The target was a DUF433 domain-containing protein from Candidatus Sulfopaludibacter sp. SbA4.

Target sequence: MIEMPTDPCIEIRNQGYYLAGSRISLDSVAYALKRGQTVEEILEDFPVIENRQRLEGAIAFIQAHPVEVDAYLAEQAERYEELRKQNPPSPELLERIRRYRESKGLKSA

Starting nanobody (VHH) binder, numbered sequentially: QVQLQESGGGLVQPGGSLRLSCAASGTGGFSFFVGWYRQAPGKERELVASISTTGSADYAESVEGRFTISRDNVKNTLYLQMNSLKPEDTAMYYCRDLISGSWGQGTQVTVSS

Structure prediction before any mutation:
């Protein structure tokens, strides 16, 4: 796991980084921003964040440590993909996901 | 406040290519995430591609494999290379700083025979 600088807004748990005092991962916040969500939209989607200041602290951390955050997100994406390969969905589930994505025009990176 | 200015739009035939640019000026340049949106007549703006400070990119399904987003952090410039253009790519294209929410003024791309 990539080690990042310490910050009062961020905690390490179970080989991942989280917003301090919450169950919201740094990954979730970063990817919401990458999809173009505003702070207000993120707070609506993740009400356990409780307040804007906590979210803004996490965003400031992301902007302050761009190389470390990008490396961490890449490492987490690889780890998630490896776990998927070890526990693959059934062929029936994969076909339902494919049909759903075709109906919505979605494609994940 | 960052100020954003797009350029590079134009009229092109199906199958053609264009390269869009977006120059950022003002305090600090682009933030961690920046992206390109487009808006066709009568539709809402949609995110086409986004990219992080170190080059990690995501694409809408409709453009993956045909469009490439890139950024130059020294020049504070965002690019969108558009290949294999189709009539459905016709839209006003906007760059956006995804953290601050700042928008550019847009550049028109028209794909027509």
């Amino acid at each position: 796991m990539i080690e990042m600088p310490t910050d009062p807004c961020i905690e390490i748990r179970n080989q991942g980084y989280y917003l301090a005092g919450s169950r919201i991962s740094l990954d979730s916040v970063a990817y919401a921003l990458k999809r173009g969500q505003t702070v207000e939209e993120i707070l609506e989607d993740f009400p356990v964040i409780e307040n804007r200041q906590r979210l803004e602290g996490a965003i400031a951390f992301i902007q302050a440590h761009p190389v470390e955050v990008d490396a961490y997100l890449a490492e987490q994406a690889e780890r998630y993909e490896e776990l998927r390969k070890q526990n693959p969905p059934s062929p029936e589930l994969l076909e339902r996901i494919r049909r759903y994505r075709e109906s919505k025009g979605l494609k994940s990176a | 406040q960052v100020q954003l200015q797009e350029s590079g739009g134009g009229l092109v035939q199906p199958g053609g290519s264009l390269r869009l640019s977006c120059a950022a000026s003002g305090t600090g340049g682009f933030s961690f995430f920046v992206g390109w949106y487009r808006q066709a007549p009568g539709k809402e703006r949609e995110l086409v591609a986004s990219i992080s400070t170190t080059g990690s990119a995501d694409y809408a399904e409709s453009v993956e494999g045909r469009f490439t987003i890139s950024r130059d952090n020294v020049k504070n410039t965002l690019y969108l290379q558009m290949n294999s253009l189709k009539p459905e790519d016709t839209a006003m294209y906007y760059c956006r700083d995804l953290i601050s929410g700042s928008w550019g003024q847009g550049t028109q791309v028209t794909v027509s025979s």

All structures and binding outcomes below were computed, and none was measured.

## Round 1: S52N

In the starting design, the first template, S52 in CDR2 hydrogen-bonded to target D70. With S52N introduced, predicted affinity fell sharply. The variant could not be placed reliably on the target. Asparagine can also donate hydrogen bonds, but may have been too long for this spacing.

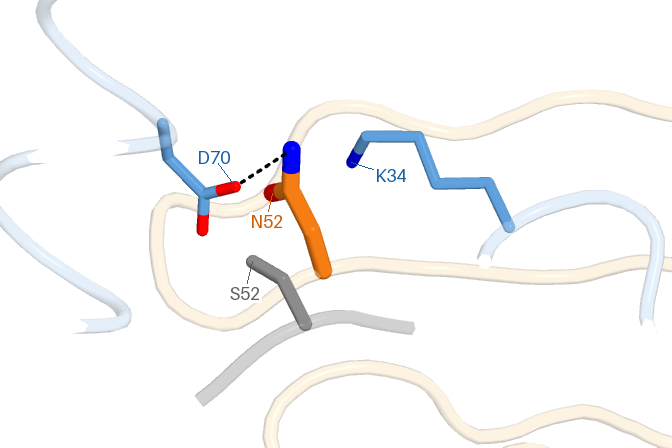
S52N near target K34 and D70, with the old side chain gray, the new one orange and target residues blue. Each close-up shows one of several predicted models, with close polar atoms joined by dashes; the description keeps to bonds found in a majority of the models.

## Round 2: S31D

Binder S31, in CDR1, only grazed target Q63. With S31D, the modelled hold on the target loosened greatly, and the binding mode became uncertain. So slight a contact did not explain the loss, although a carboxylate may be costly at this edge.

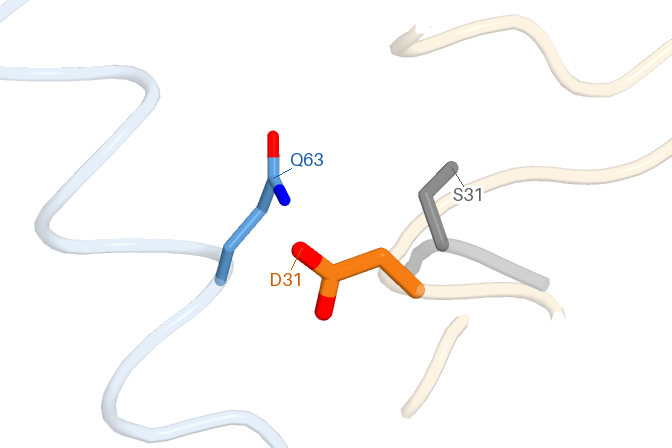
S31D beside target Q63.

## Round 3: S31T+T54I+D58Q

Besides S31, this round replaced two CDR2 residues: T54, which touched target V67 and hydrogen-bonded to D70, and D58, which formed a salt bridge with target K34. The combination was predicted to be strongly affinity-reducing. No dependable complex emerged, and no single swap could be blamed.

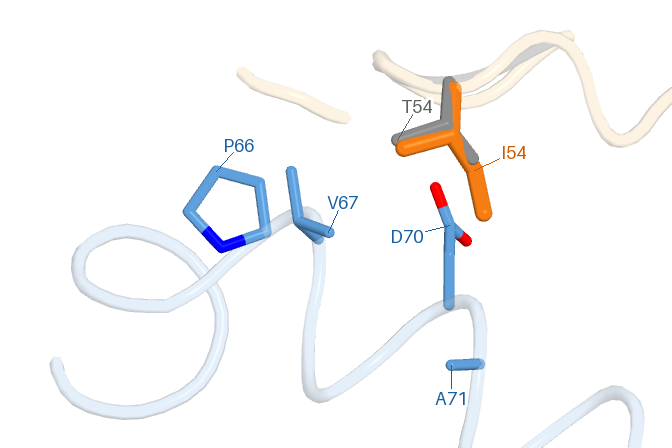
T54I with target P66, V67, D70 and A71.

## Round 4: F33R+S50I+T54S

Binder F33, in CDR1, rested against target A30, L33 and K34. In CDR2, S50 hydrogen-bonded to the target's K34 backbone and T54 to its D70. Introducing F33R+S50I+T54S lowered predicted binding greatly and left the pose unresolved. Arginine near a lysine and loss of the S50 hydroxyl were both plausible causes.

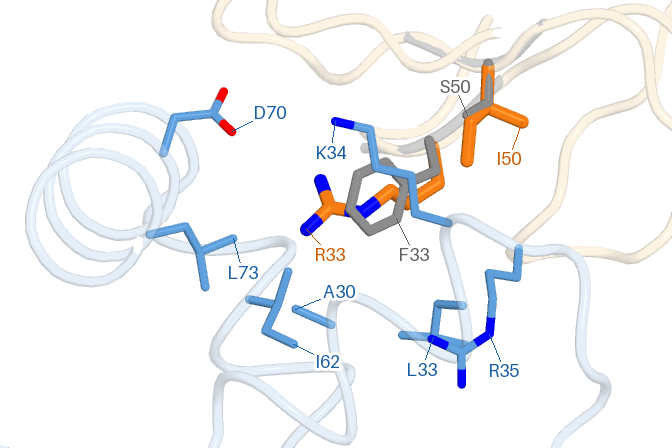
F33R and S50I near target A30, L33, K34 and R35.

## Round 5: S56D

Binder S56, in CDR2, hydrogen-bonded to target K34 through both side chain and backbone. With S56D, computed affinity dropped steeply, and no credible placement was found. Although aspartate could in principle pair with the lysine, nearby target D70 may have repelled it.

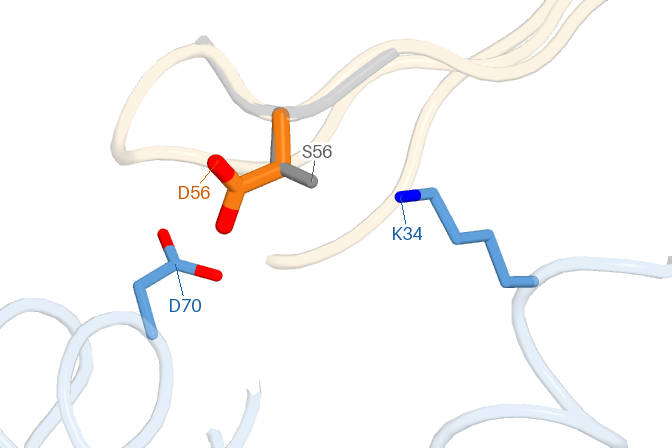
S56D with target K34 and D70.

## Round 6: I99P

Binder I99, in CDR3, lay against target L33, I59 and Q63. With I99P, the predicted hold weakened severely, leaving no trustworthy pose. Proline probably shortened the reach to this largely nonpolar patch or constrained the loop.

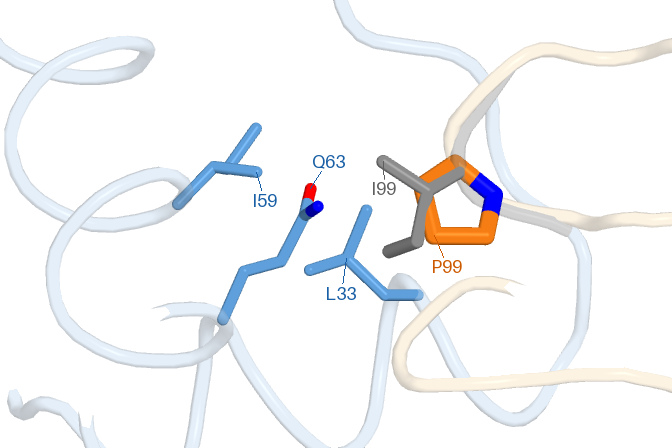
I99P facing target L33, I59 and Q63.

## Round 7: F32G+S56D+I99P

The previous two swaps were joined by one at CDR1 F32, whose ring contacted target I62, P66, V69 and D70. The variant was strongly affinity-reducing in the model, with an undefined interface. Since S56D and I99P had each done this alone, the cost of removing the ring could not be judged.

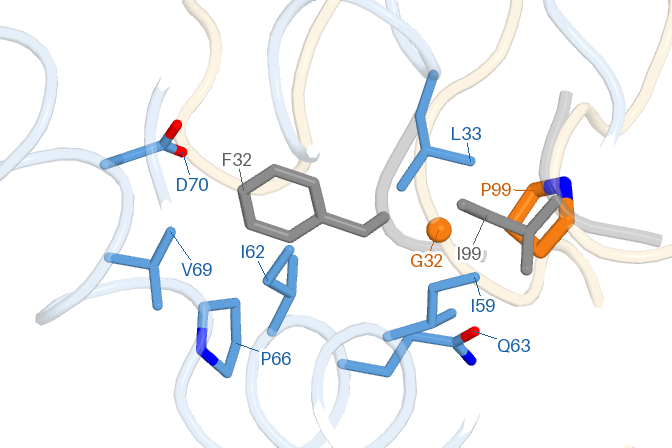
F32G and I99P with target L33, I59, I62, P66 and V69.

## Round 8: F32Y+F33Y+D58L

Binder F32 and F33 covered the target patches around P66 and L33, respectively, while binder D58 paired with target K34. Introducing F32Y+F33Y+D58L raised predicted binding, and the variant became the template.

Y32 stayed against target I62, P66 and D70, adding a hydrogen bond to D70 and another, through its backbone, to Q63. Y33 kept the phenylalanine's contacts and hydrogen-bonded to the target's A30 backbone. L58 gave up the salt bridge and lay along target K34 and R35, whose aliphatic stems can accommodate leucine. Elsewhere, target K34 lost its contact with binder L98 and its bond to the S56 backbone. The tyrosines plausibly helped by adding polar anchors to existing ring contacts, but no swap was tested alone.

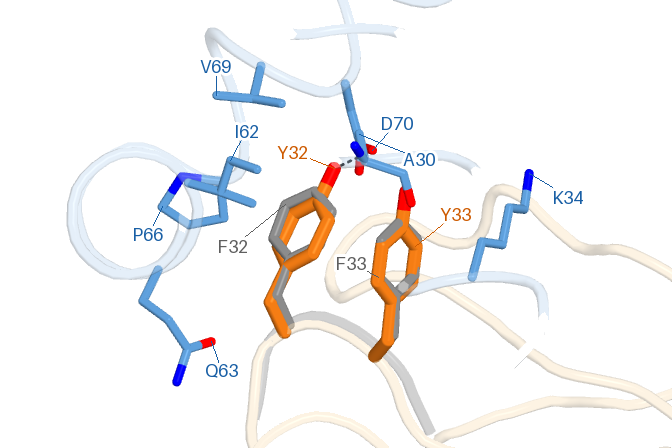
F32Y and F33Y with target A30, K34, I62, Q63, P66 and D70.

## Round 9: T54G

Binder T54 touched target V67 and hydrogen-bonded to D70 through both hydroxyl and backbone. With T54G, predicted affinity rose, and the swap entered the template. Only the backbone bond to D70 remained. The lost contacts did not explain the gain, but glycine may have let the CDR2 turn settle with less strain.

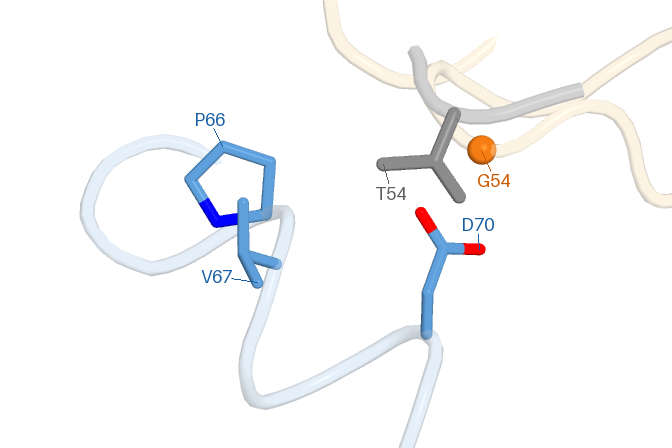
T54G beside target P66, V67 and D70.

## Round 10: Y32R

In the current template, Y32 contacted target I62, P66 and V69 and hydrogen-bonded to Q63 and D70. With Y32R, the computed hold slackened drastically, and the binder had no clear position. Arginine could complement D70 but was probably a poor substitute for a ring on the neighboring nonpolar surface.

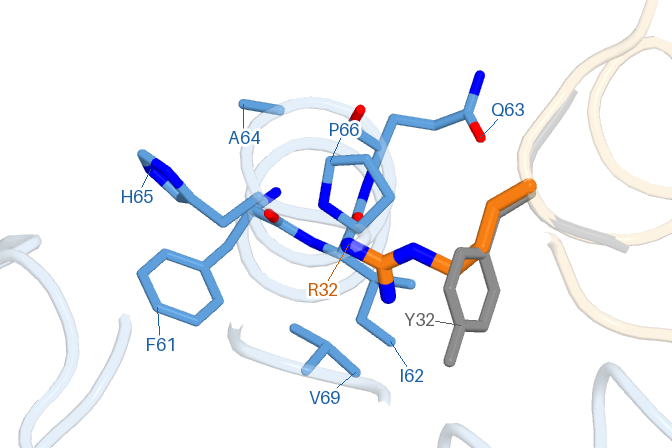
Y32R near target I62, Q63, P66 and V69.

## Round 11: S52D

Binder S52 still hydrogen-bonded to target D70. S52D was predicted to reduce affinity greatly, and no convincing complex formed. Two carboxylates would be expected to repel, and together with S52N the result suggested a need for a small, neutral donor.

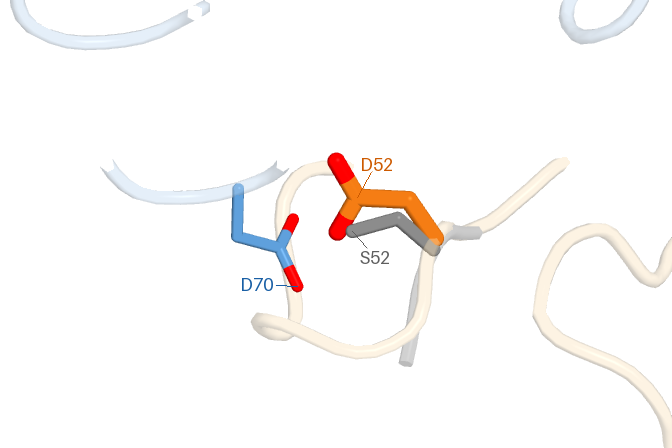
S52D opposite target D70.

## Round 12: S31G

By this stage, binder S31 hydrogen-bonded to target Q63. Introducing S31G increased modelled binding, and the swap was carried forward. G31 only brushed Q63, and binder I99 lost contact with target L33, so the contacts offered no explanation. Given the S31D result, this position may favor minimal bulk or a flexible backbone.

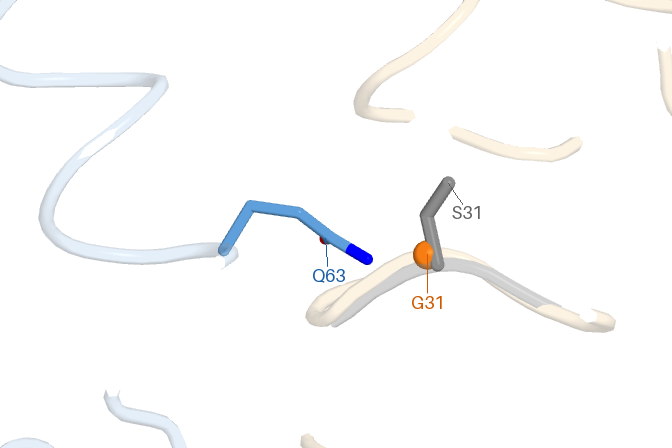
S31G beside target Q63.

## Round 13: L98V

Binder L98, in CDR3, now rested on target G36. With L98V, predicted affinity declined steeply. Valine still touched G36, leaving the loss unexplained by contacts. Its shorter, β-branched side chain may have supported the loop less well.

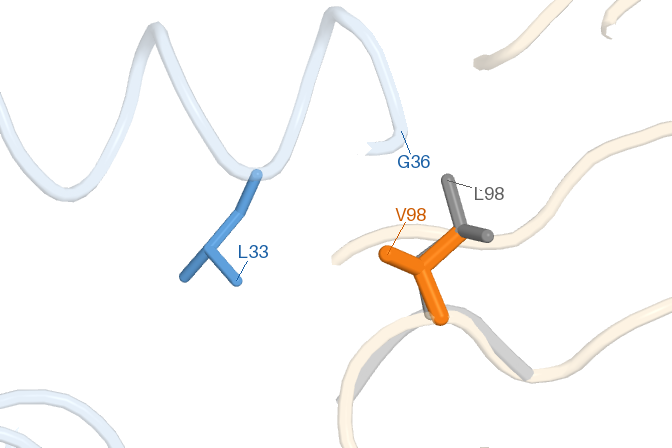
L98V with target L33 and G36.

## Round 14: Y32H

Binder Y32 bridged the target surface from I62 to D70. With Y32H, the modelled hold loosened greatly. The binder adopted a different pose, with H32 against target T38. The smaller, more polar ring apparently could not anchor the original arrangement.

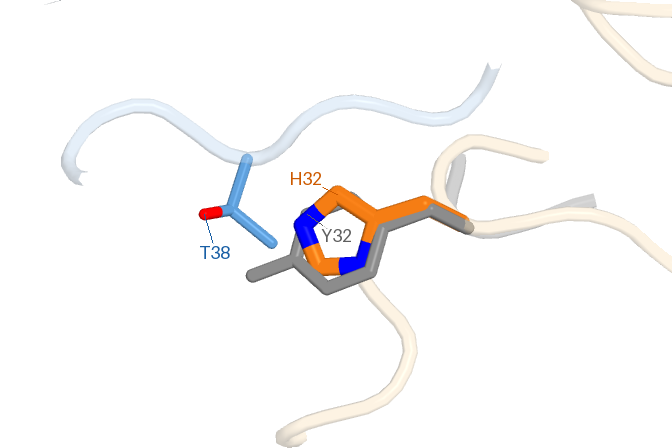
Y32H with target T38.

## Round 15: G31E+Y33L+T53Y

Binder G31 skimmed target Q63, Y33 engaged target A30, L33 and K34, and CDR2 T53 touched target P66. G31E+Y33L+T53Y was computed to be strongly affinity-reducing, without a reliable pose. The acid at position 31 recalled S31D, but losing the Y33 ring or crowding P66 could also have contributed.

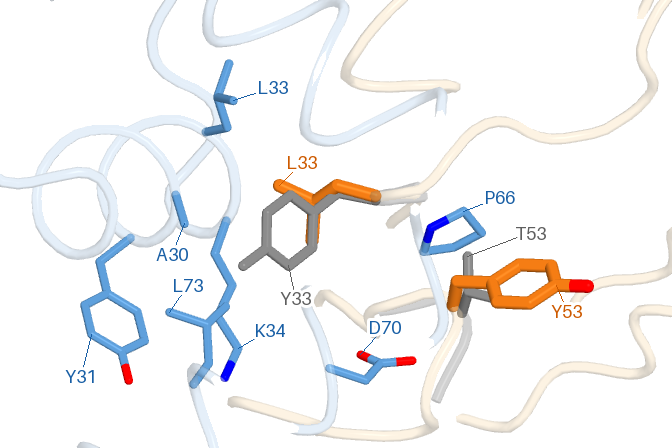
Y33L and T53Y near target A30, L33, K34 and P66.

## Round 16: Y33W

Binder Y33 sat against target L33 and K34 and hydrogen-bonded to the A30 backbone. Introducing Y33W lowered predicted binding sharply and made the placement doubtful. Tryptophan lacks the hydroxyl and was probably too broad for a site that had accepted phenylalanine and tyrosine.

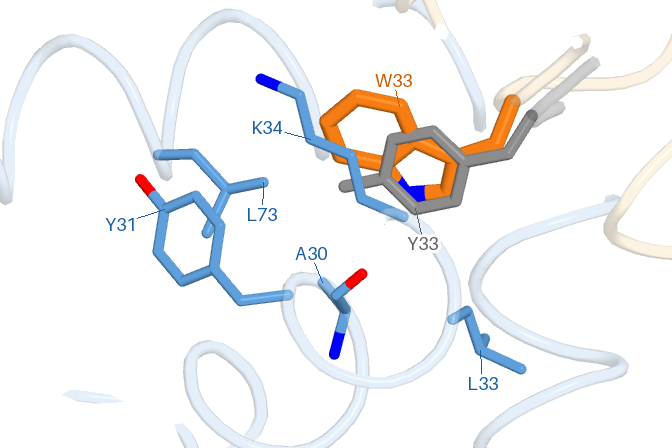
Y33W among target A30, Y31, L33, K34 and L73.

## Round 17: S50Y+A57N+I99S

Binder S50 bonded to the target's K34 backbone, A57 in CDR2 lightly touched that lysine, and I99 contacted target I59. With S50Y+A57N+I99S, modelled affinity fell greatly, and no pose was well supported. Bulk at position 50 or reduced nonpolar contact at 99 may have been responsible, but neither was isolated.

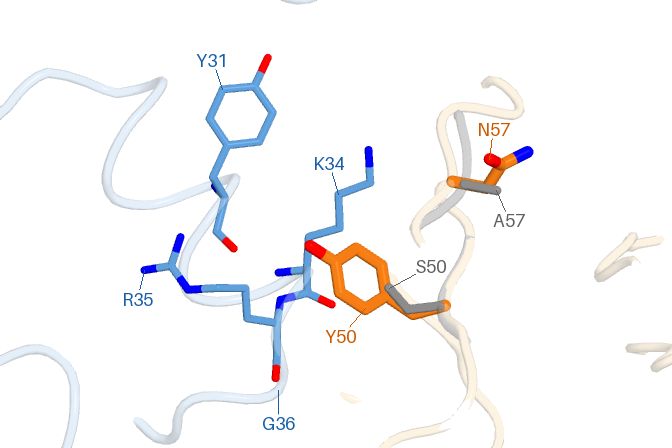
S50Y and A57N with target Y31, K34, R35 and G36.

## Round 18: Y33D

The template's Y33 occupied the site formed by target A30, L33 and K34. With Y33D, the predicted hold became far weaker and the interface uncertain. Any attraction to K34 apparently could not offset losing the ring and placing a charge against nonpolar groups.

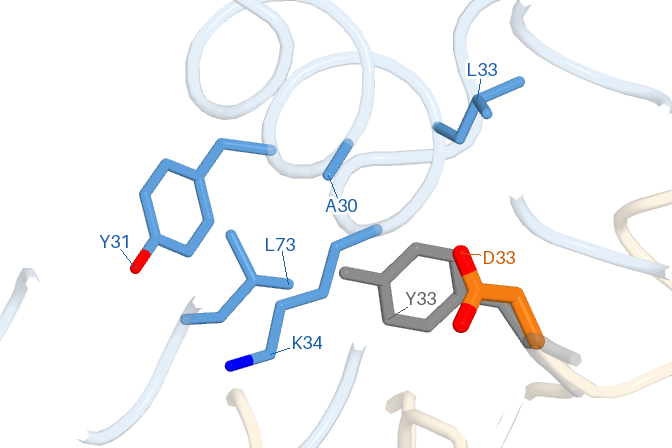
Y33D among target A30, Y31, L33, K34 and L73.

## Round 19: Y32A+A57Y+L58H

Binder Y32 covered target I62, P66 and V69, A57 bordered target K34, and L58 lay along K34 and R35. Y32A+A57Y+L58H was predicted to reduce affinity greatly and gave no dependable structure. Removing the tyrosine was a likely cause, given rounds 10 and 14, although the other swaps may have contributed.

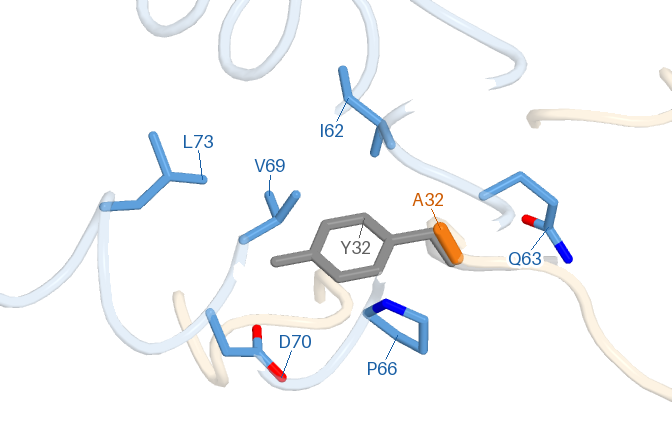
Y32A facing target I62, Q63, P66, V69 and D70.

## What the predictions favored

The best design was the round 12 template, carrying S31G+F32Y+F33Y+T54G+D58L. It had a confidently modelled interface and far stronger predicted binding than the start.

Final sequence: QVQLQESGGGLVQPGGSLRLSCAASGTGGFGYYVGWYRQAPGKERELVASISTGGSALYAESVEGRFTISRDNVKNTLYLQMNSLKPEDTAMYYCRDLISGSWGQGTQVTVSS

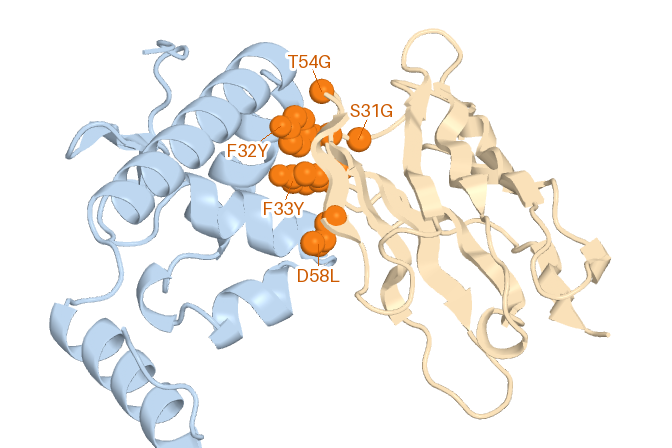
The final complex, with the target pale blue, the binder pale orange and side chains that differ from the start as orange spheres.

The predictions favored two binder tyrosines against the target's helices: Y32 over I62, P66 and V69, with hydrogen bonds to Q63 and D70, and Y33 against L33 and K34, with a bond to the A30 backbone. Around them they favored small, neutral CDR2 residues, with S50 and S56 bonding to target K34, S52 and the G54 backbone bonding to target D70, and T53 touching target P66. Glycine was preferred to serine at binder position 31 and to threonine at 54, despite making fewer bonds.

Aliphatic binder residues completed the interface: framework L47 on target R35, L58 along K34 and R35, L98 on G36 and I99 on I59. The best design had no salt bridge to K34.

The predictions disfavored aspartate at binder positions 31, 33, 52 and 56, even beside the target's lysine. They also disfavored arginine or histidine at 32, tryptophan at 33, asparagine at 52, valine at 98 and proline at 99.